Fitting a minibinder to RNA polymerase subunit sigma-24

This site poses a problem of mixed chemistry. Its helices expose oily and aromatic side chains right beside charged ones, so a binder has to cover nonpolar surface while leaving nearby charges with water or a suitable partner. The target is RNA polymerase subunit sigma-24 from a SAR86 cluster bacterium, possibly just one domain of it, and the binder is a helical minibinder of 63 residues.

Target sequence: MRFSFNQLERLFSSHQHEFFVAALSITRNGAAAEDVVHDALLAVASLQTQPDNLKAYVYRVIRNKALLQIKQAQRLDTSGLDLDHIDRLSMNELSAEERVFIEQALEKITTLQSNQQQVLLLKFFADLSFKDIAAIMDSSINTVSSWYRRGLQQLQEKCDE

Starting binder: SRKESRTAMVIGAAKYLLFLALASGESPEEIRKLKEKIRRLLKKRGLSDEEIEKIIEKVEKSA

The two are predicted to dock like this:
């Protein structure tokens, strides 16, 4: 019933990069992804009872908050606010060569259907199991495996062309 | 931290691009060039040679 603060701290510190990549796979913006992970930590810290699978619960919160962040960022962006400038400043620690390298990877992924994109990003950028990806995407392991296989097949066909 | 997140992005890009090159049947020479680029970028991020080679081996096994 009770939630240990140490348990929560260990979960987030040991999985910080995985949580960040999960958020980034949706937000496509580093600063927004950091905000989503932080907000997810706060949400989990306020829980009255511990979920059966804490890691899976955290990923579900991240997904929901990331989708909201995109919706809010698009609305603010179309209103002329400087949200994009704030987000770009958070990416300033990448070298030009690293940015090009990451962009090349992401460009190929963006040619796929959304679910295929998310599965490939989570598998390669967060090194998650299909079980964890299924929890994030609120889908069965078989469905995730199918999206993975189809996404890879589609990418292989494009490279052959 | 932000540095760890940026490092994870470079690692993810490396794994994905190498996997794609292997799966698409790129020439051994192009794969070698990509591996050398990956080693250079990851070494700059502070990964050890052992860590880098484990990443490359894991991708090769999955391809």
């Amino acid at each position: 019933m009770r939630f240990s603060f140490n348990q929560l701290e260990r979960l987030f510190s040991s999985h910080q990069h995985e949580f960040f990549v999960a958020a980034l796979s949706i937000t496509r913006n580093g600063a927004a992804a950091e905000d989503v992970v932080h907000d997810a930590l706060l949400a989990v810290a306020s829980l009255q009872t511990q979920p059966d699978n804490l890691k899976a619960y955290v990923y579900r919160v991240i997904r929901n908050k990331a989708l909201l962040q995109i919706k809010q960022a698009q609305r603010l962006d179309t209103s002329g606010l400087d949200l994009d400038h704030i987000d770009r400043l958070s990416m300033n620690e990448l070298s030009a060569e690293e940015r090009v390298f990451i962009e090349q990877a992401l460009e190929k992924i963006t040619t796929l259907q959304s679910n295929q994109q998310q599965v490939l990003l989570l598998k390669f950028f967060a090194d998650l199991s299909f079980k964890d990806i299924a929890a994030i995407m609120d889908s069965s392991i078989n469905t995730v495996s199918s999206w993975y296989r189809r996404g890879l097949q589609q990418l292989q066909e494009k490279c052959d062309e | 931290s932000r540095k760890e997140s940026r490092t994870a992005m470079v690692i993810g890009a490396a794994k994905y691009l190498l996997f794609l090159a292997l799966a698409s049947g790129e020439s051994p020479e192009e794969i070698r060039k990509l591996k050398e680029k990956i080693r250079r970028l990851l070494k700059k991020r502070g990964l050890s040679d052992e860590e880098i080679e484990k990443i490359i081996e894991k991708v090769e096994k999955s391809a």

All structures and outcomes here are computed by a structure prediction model, and none has been tested experimentally. Each step makes a mutation in the binder and compares the result with the best design so far, which at the outset is the starting binder.

What does L41K do to the binder's second helix, where L41 rests against the target's E97 and F101? Predicted affinity is lower, and leucine stays. The lysine keeps contact with F101 and forms a salt bridge with E97, but the binder's R40 loses its own bridge to that glutamate. The new charge pair may simply displace an existing one, at the price of a good nonpolar side chain.

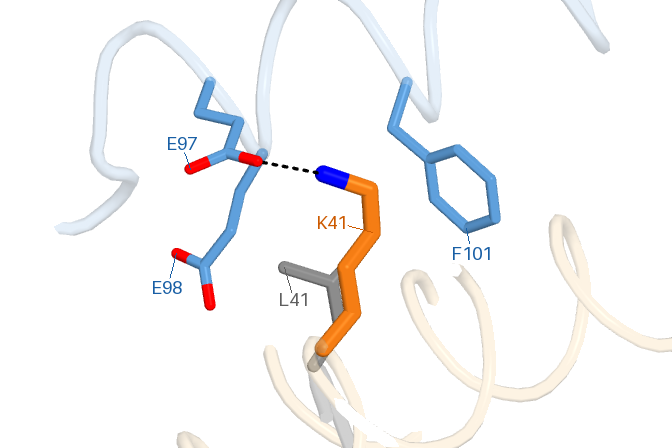
L41K beside the target's E97, E98 and F101, with the old side chain in gray, the new one in orange and target residues in blue. In every panel, a dashed line is a polar contact in that particular model; the text goes by what most predictions agree on, which may be fewer bonds.

How does F19H fare in the first helix, where the binder's F19 lies on the target's F124 and L152? The predicted effect is positive, and this becomes the best design so far. Histidine touches the same residues, while binder L17 loses contact with target K108, and binder S24 with target C159. A smaller, more polar ring may suit a partly exposed spot, though the contacts do not explain the gain.

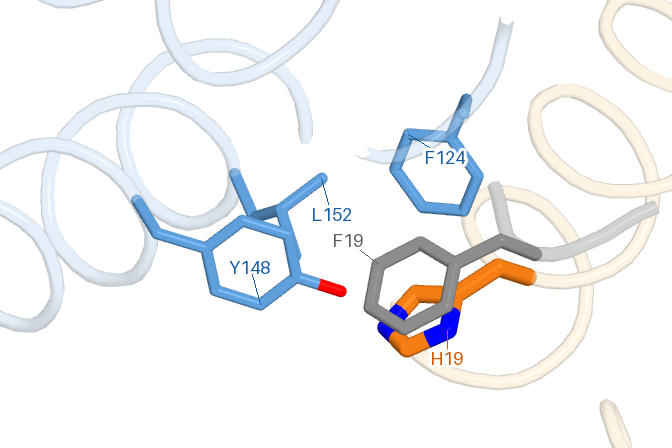
F19H with the target's F124, Y148 and L152.

What follows from R45E, given that R45 in the second helix forms a salt bridge with the target's E98 and a hydrogen bond to the backbone of E93? Predicted affinity falls, so arginine is retained. Glutamate makes neither interaction and puts a negative charge near E98, probably turning attraction into repulsion.

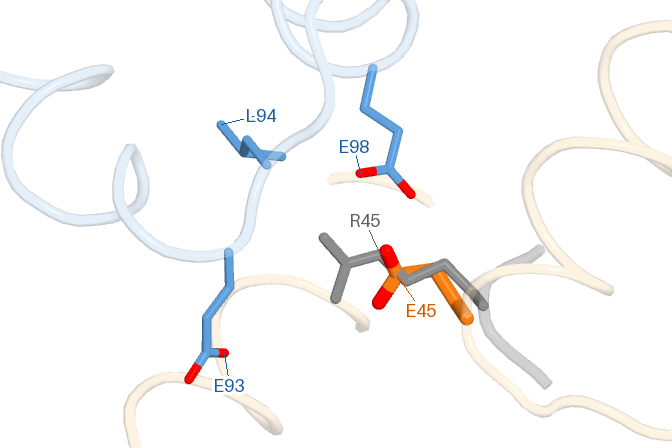
R45E with the target's E93, L94 and E98.

What happens with V10T, where the binder's first helix presses V10 against the target's E98? The predicted effect is negative, and valine remains. Threonine is similar in shape and hydrogen-bonds to E98. That bond perhaps fails to repay the loss of nonpolar packing and the cost of taking a hydroxyl out of water.

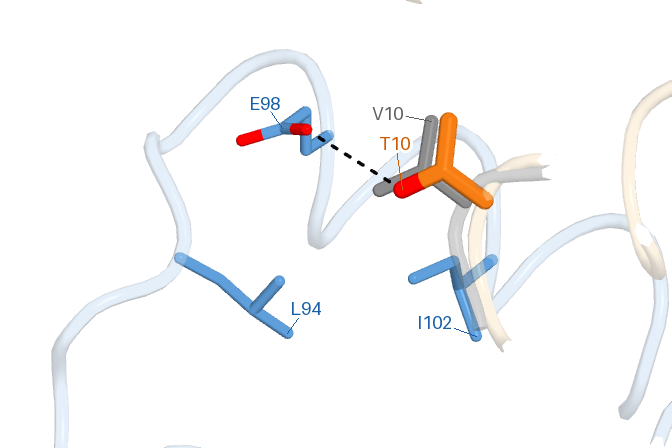
V10T with the target's L94, E98 and I102.

And V10A, which shortens that same valine lying against E98? Predicted affinity is much lower, and the mutation is dropped. Alanine only grazes the target's F101 and I102, and among other shifts the binder's S5 and R45 lose their hydrogen bonds to target H17 and E93. Taken with threonine, this suggests that the position needs both bulk and nonpolar character.

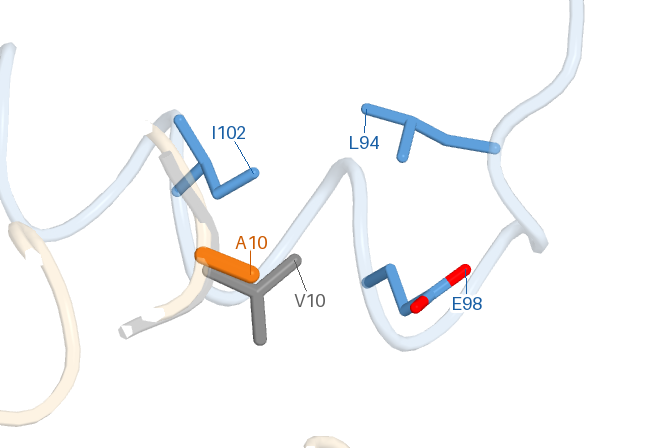
V10A with the target's L94, E98 and I102.

What comes of L41E, replacing the binder leucine that touches the target's E97 and F101? The predicted effect is strongly negative, so leucine is kept. Glutamate gives up the F101 contact and sits close to both E97 and E98. Repulsion added to lost packing would explain why it fares worse than lysine did.

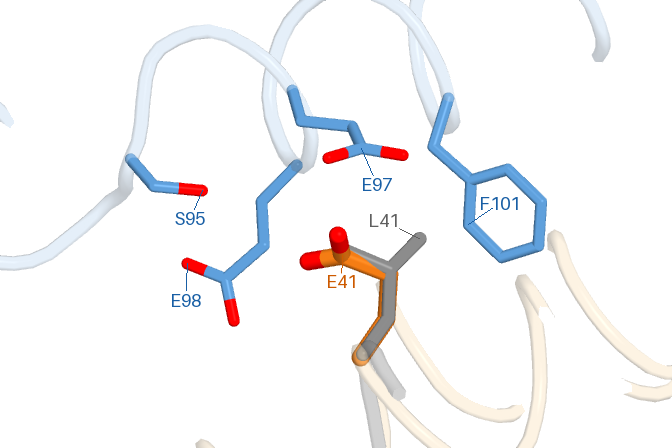
L41E with the target's S95, E97, E98 and F101.

How does the interface respond to G12W, at a first-helix glycine that only brushes the target's F124 and F125? Predicted affinity goes down, and glycine stays. Tryptophan reaches the target's A105, L106, I109, L121, F124 and F125, and some new contacts appear elsewhere. However, the binder's A13 leaves F125, Y16 leaves L155, and K15 loses a salt bridge with D127. The large ring probably changes how the helix sits, so extra contacts need not mean a better fit.

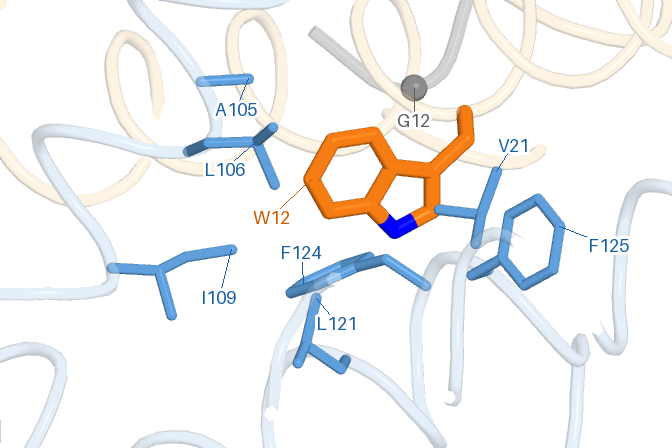
G12W among the target's A105, L106, I109, L121, F124 and F125.

What is the effect of Y16F, where the binder's Y16 nestles among the target's A105, K108, I109, F124 and L155? Predicted affinity is higher, making this the best design so far, with H19 and F16 both carried forward. Phenylalanine keeps the same neighbors, and binder L17 regains contact with K108. Only a hydroxyl has been removed, so this largely nonpolar pocket probably prefers a ring with no polar group to bury.

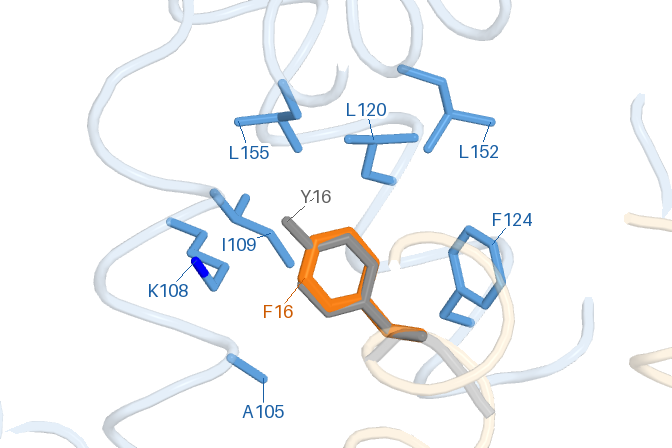
Y16F with the target's A105, K108, I109, F124 and L155.

What about E51R, a charge reversal at a third-helix residue with no lasting target contact? Predicted affinity is about the same, and the mutation is not adopted. Arginine also stays clear of the target, which probably explains the result. A hydrogen bond appears from binder R6 to the backbone of target S90, without evident benefit.

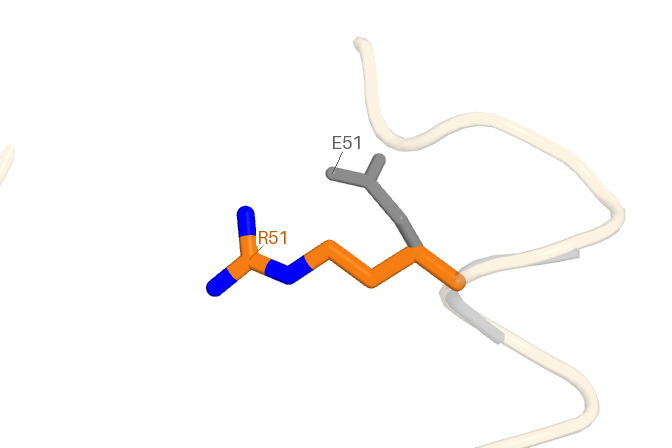
E51R, with no target residue near enough to draw.

How does F16W play out, given that the binder's F16 touches the target's A105, K108, I109, F124 and L155? The predicted effect is negative, and phenylalanine holds its place. Tryptophan adds contacts with L120 and L152 and a hydrogen bond to the backbone of A105, but loses K108, while binder L34 comes away from target F101. The larger ring may be too bulky to fit without shifting the binder.

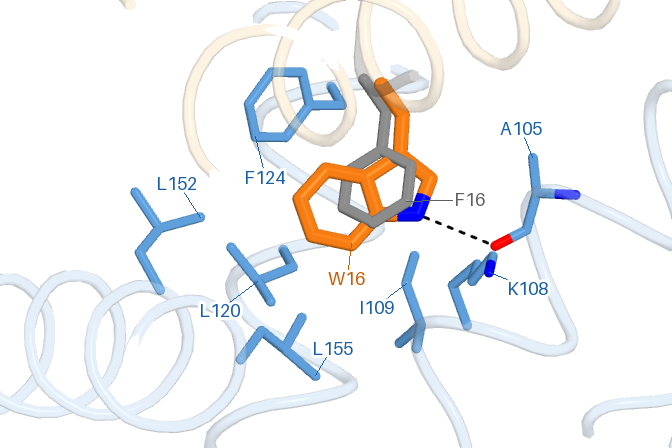
F16W with the target's A105, I109, L120, F124, L152 and L155.

What does L22I do at a first-helix position that has no consistent contact with the target? The predicted effect is neutral, and leucine is left in place. Isoleucine finds no partner either, so this exchange of similar side chains probably leaves the interface undisturbed.

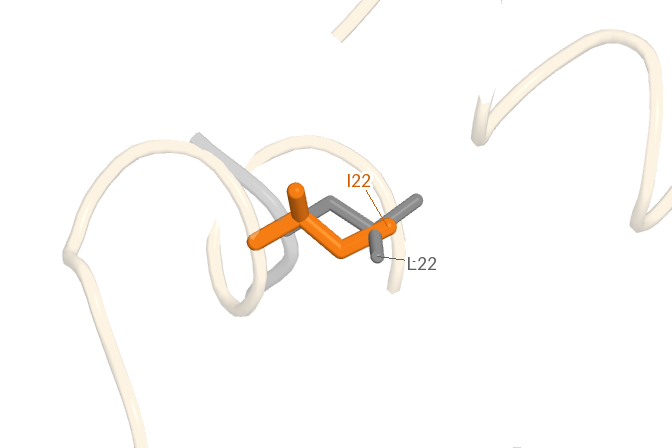
L22I, with no target residue within drawing range.

What results from L20H, where the binder's L20 lies along the target's K108, L155, Q156 and C159? Predicted affinity hardly moves, so the best design so far stands. Histidine keeps K108 and L155 but loses Q156 and C159, which suggests that those latter contacts contribute little.

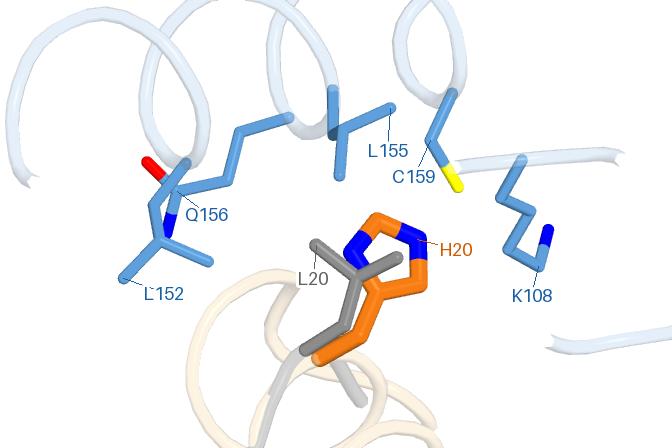
L20H with the target's K108, L155, Q156 and C159.

How does L41K fare now that the binder carries H19 and F16, with L41 still against the target's E97 and F101? This time predicted affinity is essentially unchanged, and leucine is retained. Lysine again touches F101 and bridges to E97 as binder R40 lets go of it, and binder L34 also loses F101. The contacts do not explain the milder outcome, but in neither setting does the exchanged salt bridge bring a predicted gain.

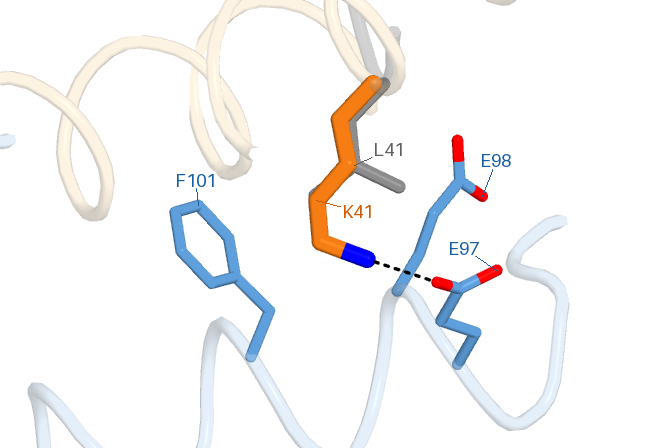
L41K with the target's E97, E98 and F101.

What happens with S24K, at the end of the binder's first helix, where S24 just skims the target's Q156, C159 and D160? There is no clear predicted effect, and serine stays. Lysine lies against Q156 but also approaches the positive K108, while binder L20 loses C159. Small gains and losses may cancel at this edge of the site.

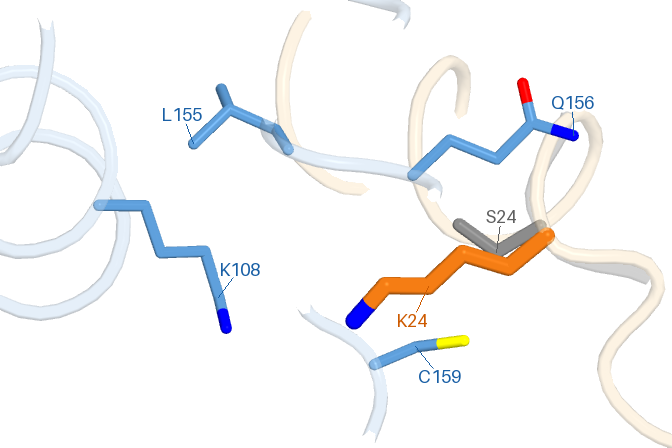
S24K with the target's K108, L155, Q156 and C159.

And A14G, which removes the binder methyl group resting on the target's F101? Predicted affinity stays level, and alanine is kept. Glycine has only a glancing contact with the ring. The methyl may matter little because the binder's A13, L17, L34 and L41 also cover F101.

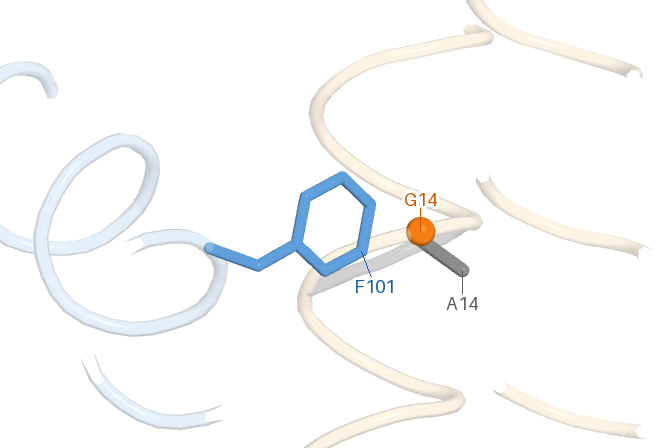
A14G beside the target's F101.

What does K3R change near the start of the binder, where K3 scarcely reaches the target's E93? The predicted effect is negligible, so lysine remains. Arginine has the same charge and the same marginal contact, which likely leaves little to distinguish them.

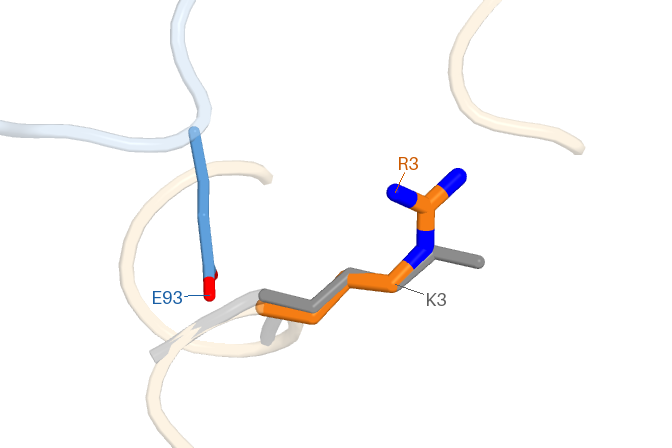
K3R beside the target's E93.

What comes of F16P, replacing the binder ring held among the target's A105, K108, I109, F124 and L155? Predicted affinity drops sharply, and the mutation is discarded. Proline touches only I109 and F124, while binder H19 loses F124 and binder L34 loses F101. It probably leaves much of the pocket empty and, lacking a backbone NH, may also distort the helix.

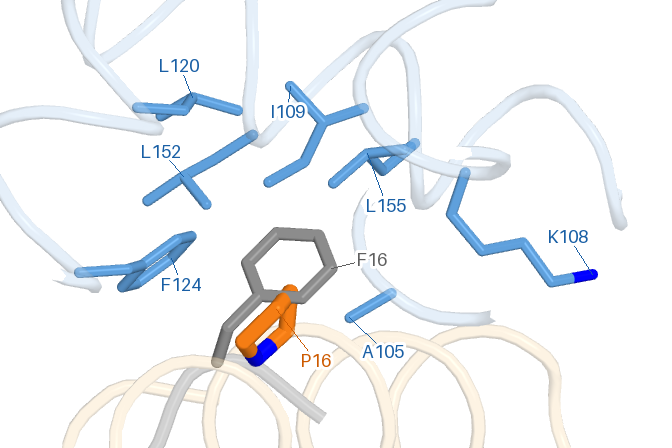
F16P with the target's A105, K108, I109, F124 and L155.

How does L20Y fare in place of the binder leucine touching the target's K108, L155, Q156 and C159? Predicted affinity is much as before, and leucine stays. Like histidine, tyrosine keeps only K108 and L155. The position seems open enough to accept a ring without profiting from it.

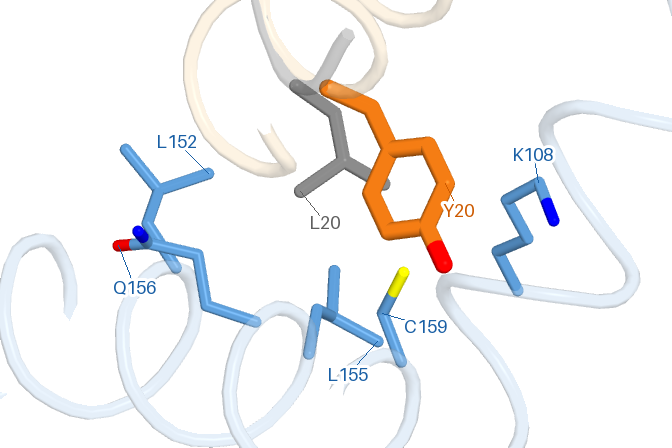
L20Y with the target's K108, L155, Q156 and C159.

And L20V, which shortens that leucine beside the target's K108, L155, Q156 and C159? The predicted effect is again neutral, and the mutation is not taken up. Valine keeps only L155, and binder R6 gains a hydrogen bond to the backbone of target L89. Every residue tried here touches L155, so that contact may be enough, or the position may simply matter little.

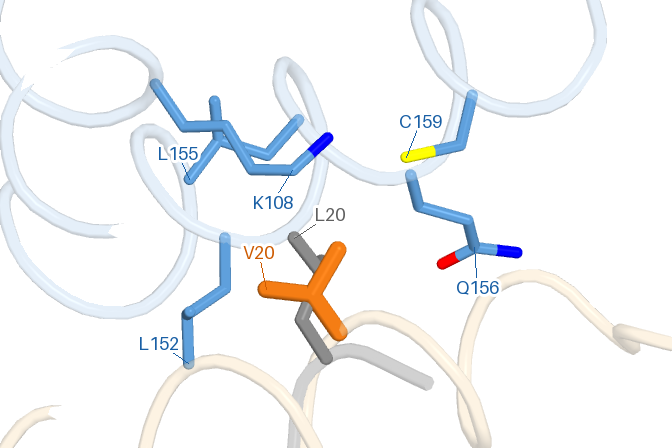
L20V with the target's K108, L155, Q156 and C159.

The best design overall carries F19H and Y16F. Its predicted affinity is much higher than that of the starting binder, and its interface is modelled with confidence.

Final binder: SRKESRTAMVIGAAKFLLHLALASGESPEEIRKLKEKIRRLLKKRGLSDEEIEKIIEKVEKSA

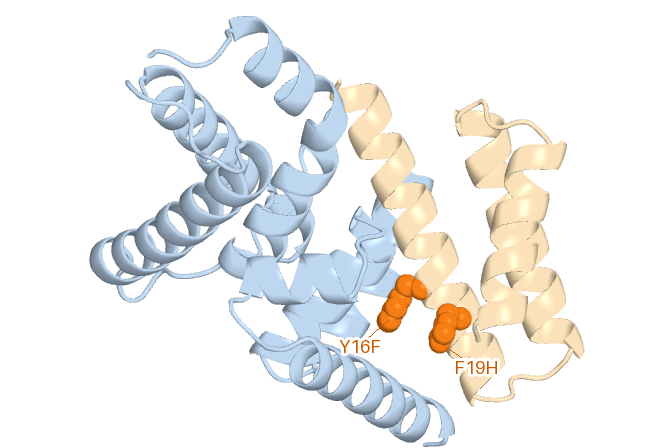
The whole final complex, with the target in pale blue, the binder in pale orange and the side chains that differ from the start as orange spheres.

What, then, does this target want from a binder? The predictions favor a first helix laid along its nonpolar surface, with phenylalanine at binder position 16 in the pocket around target A105, I109, F124 and L155, valine at 10 against E98, and histidine over phenylalanine at 19. The binder's M9, A13 and L17 add packing, and R6, K15 and R40 form salt bridges with target E34, D127 and E97, though none of these was mutated. On the second helix, the predictions favor leucine at 41 against F101 and arginine at 45 facing E98. Binder positions 3, 14, 20, 22, 24 and 51 tolerate the substitutions tried.

The predictions argue against negative charge near the target's E97 and E98, a smaller or more polar side chain at binder position 10, tryptophan at 12 or 16, and a hydroxyl or proline at 16. They favor side chains that match the size and polarity of their site over ones that merely add contacts.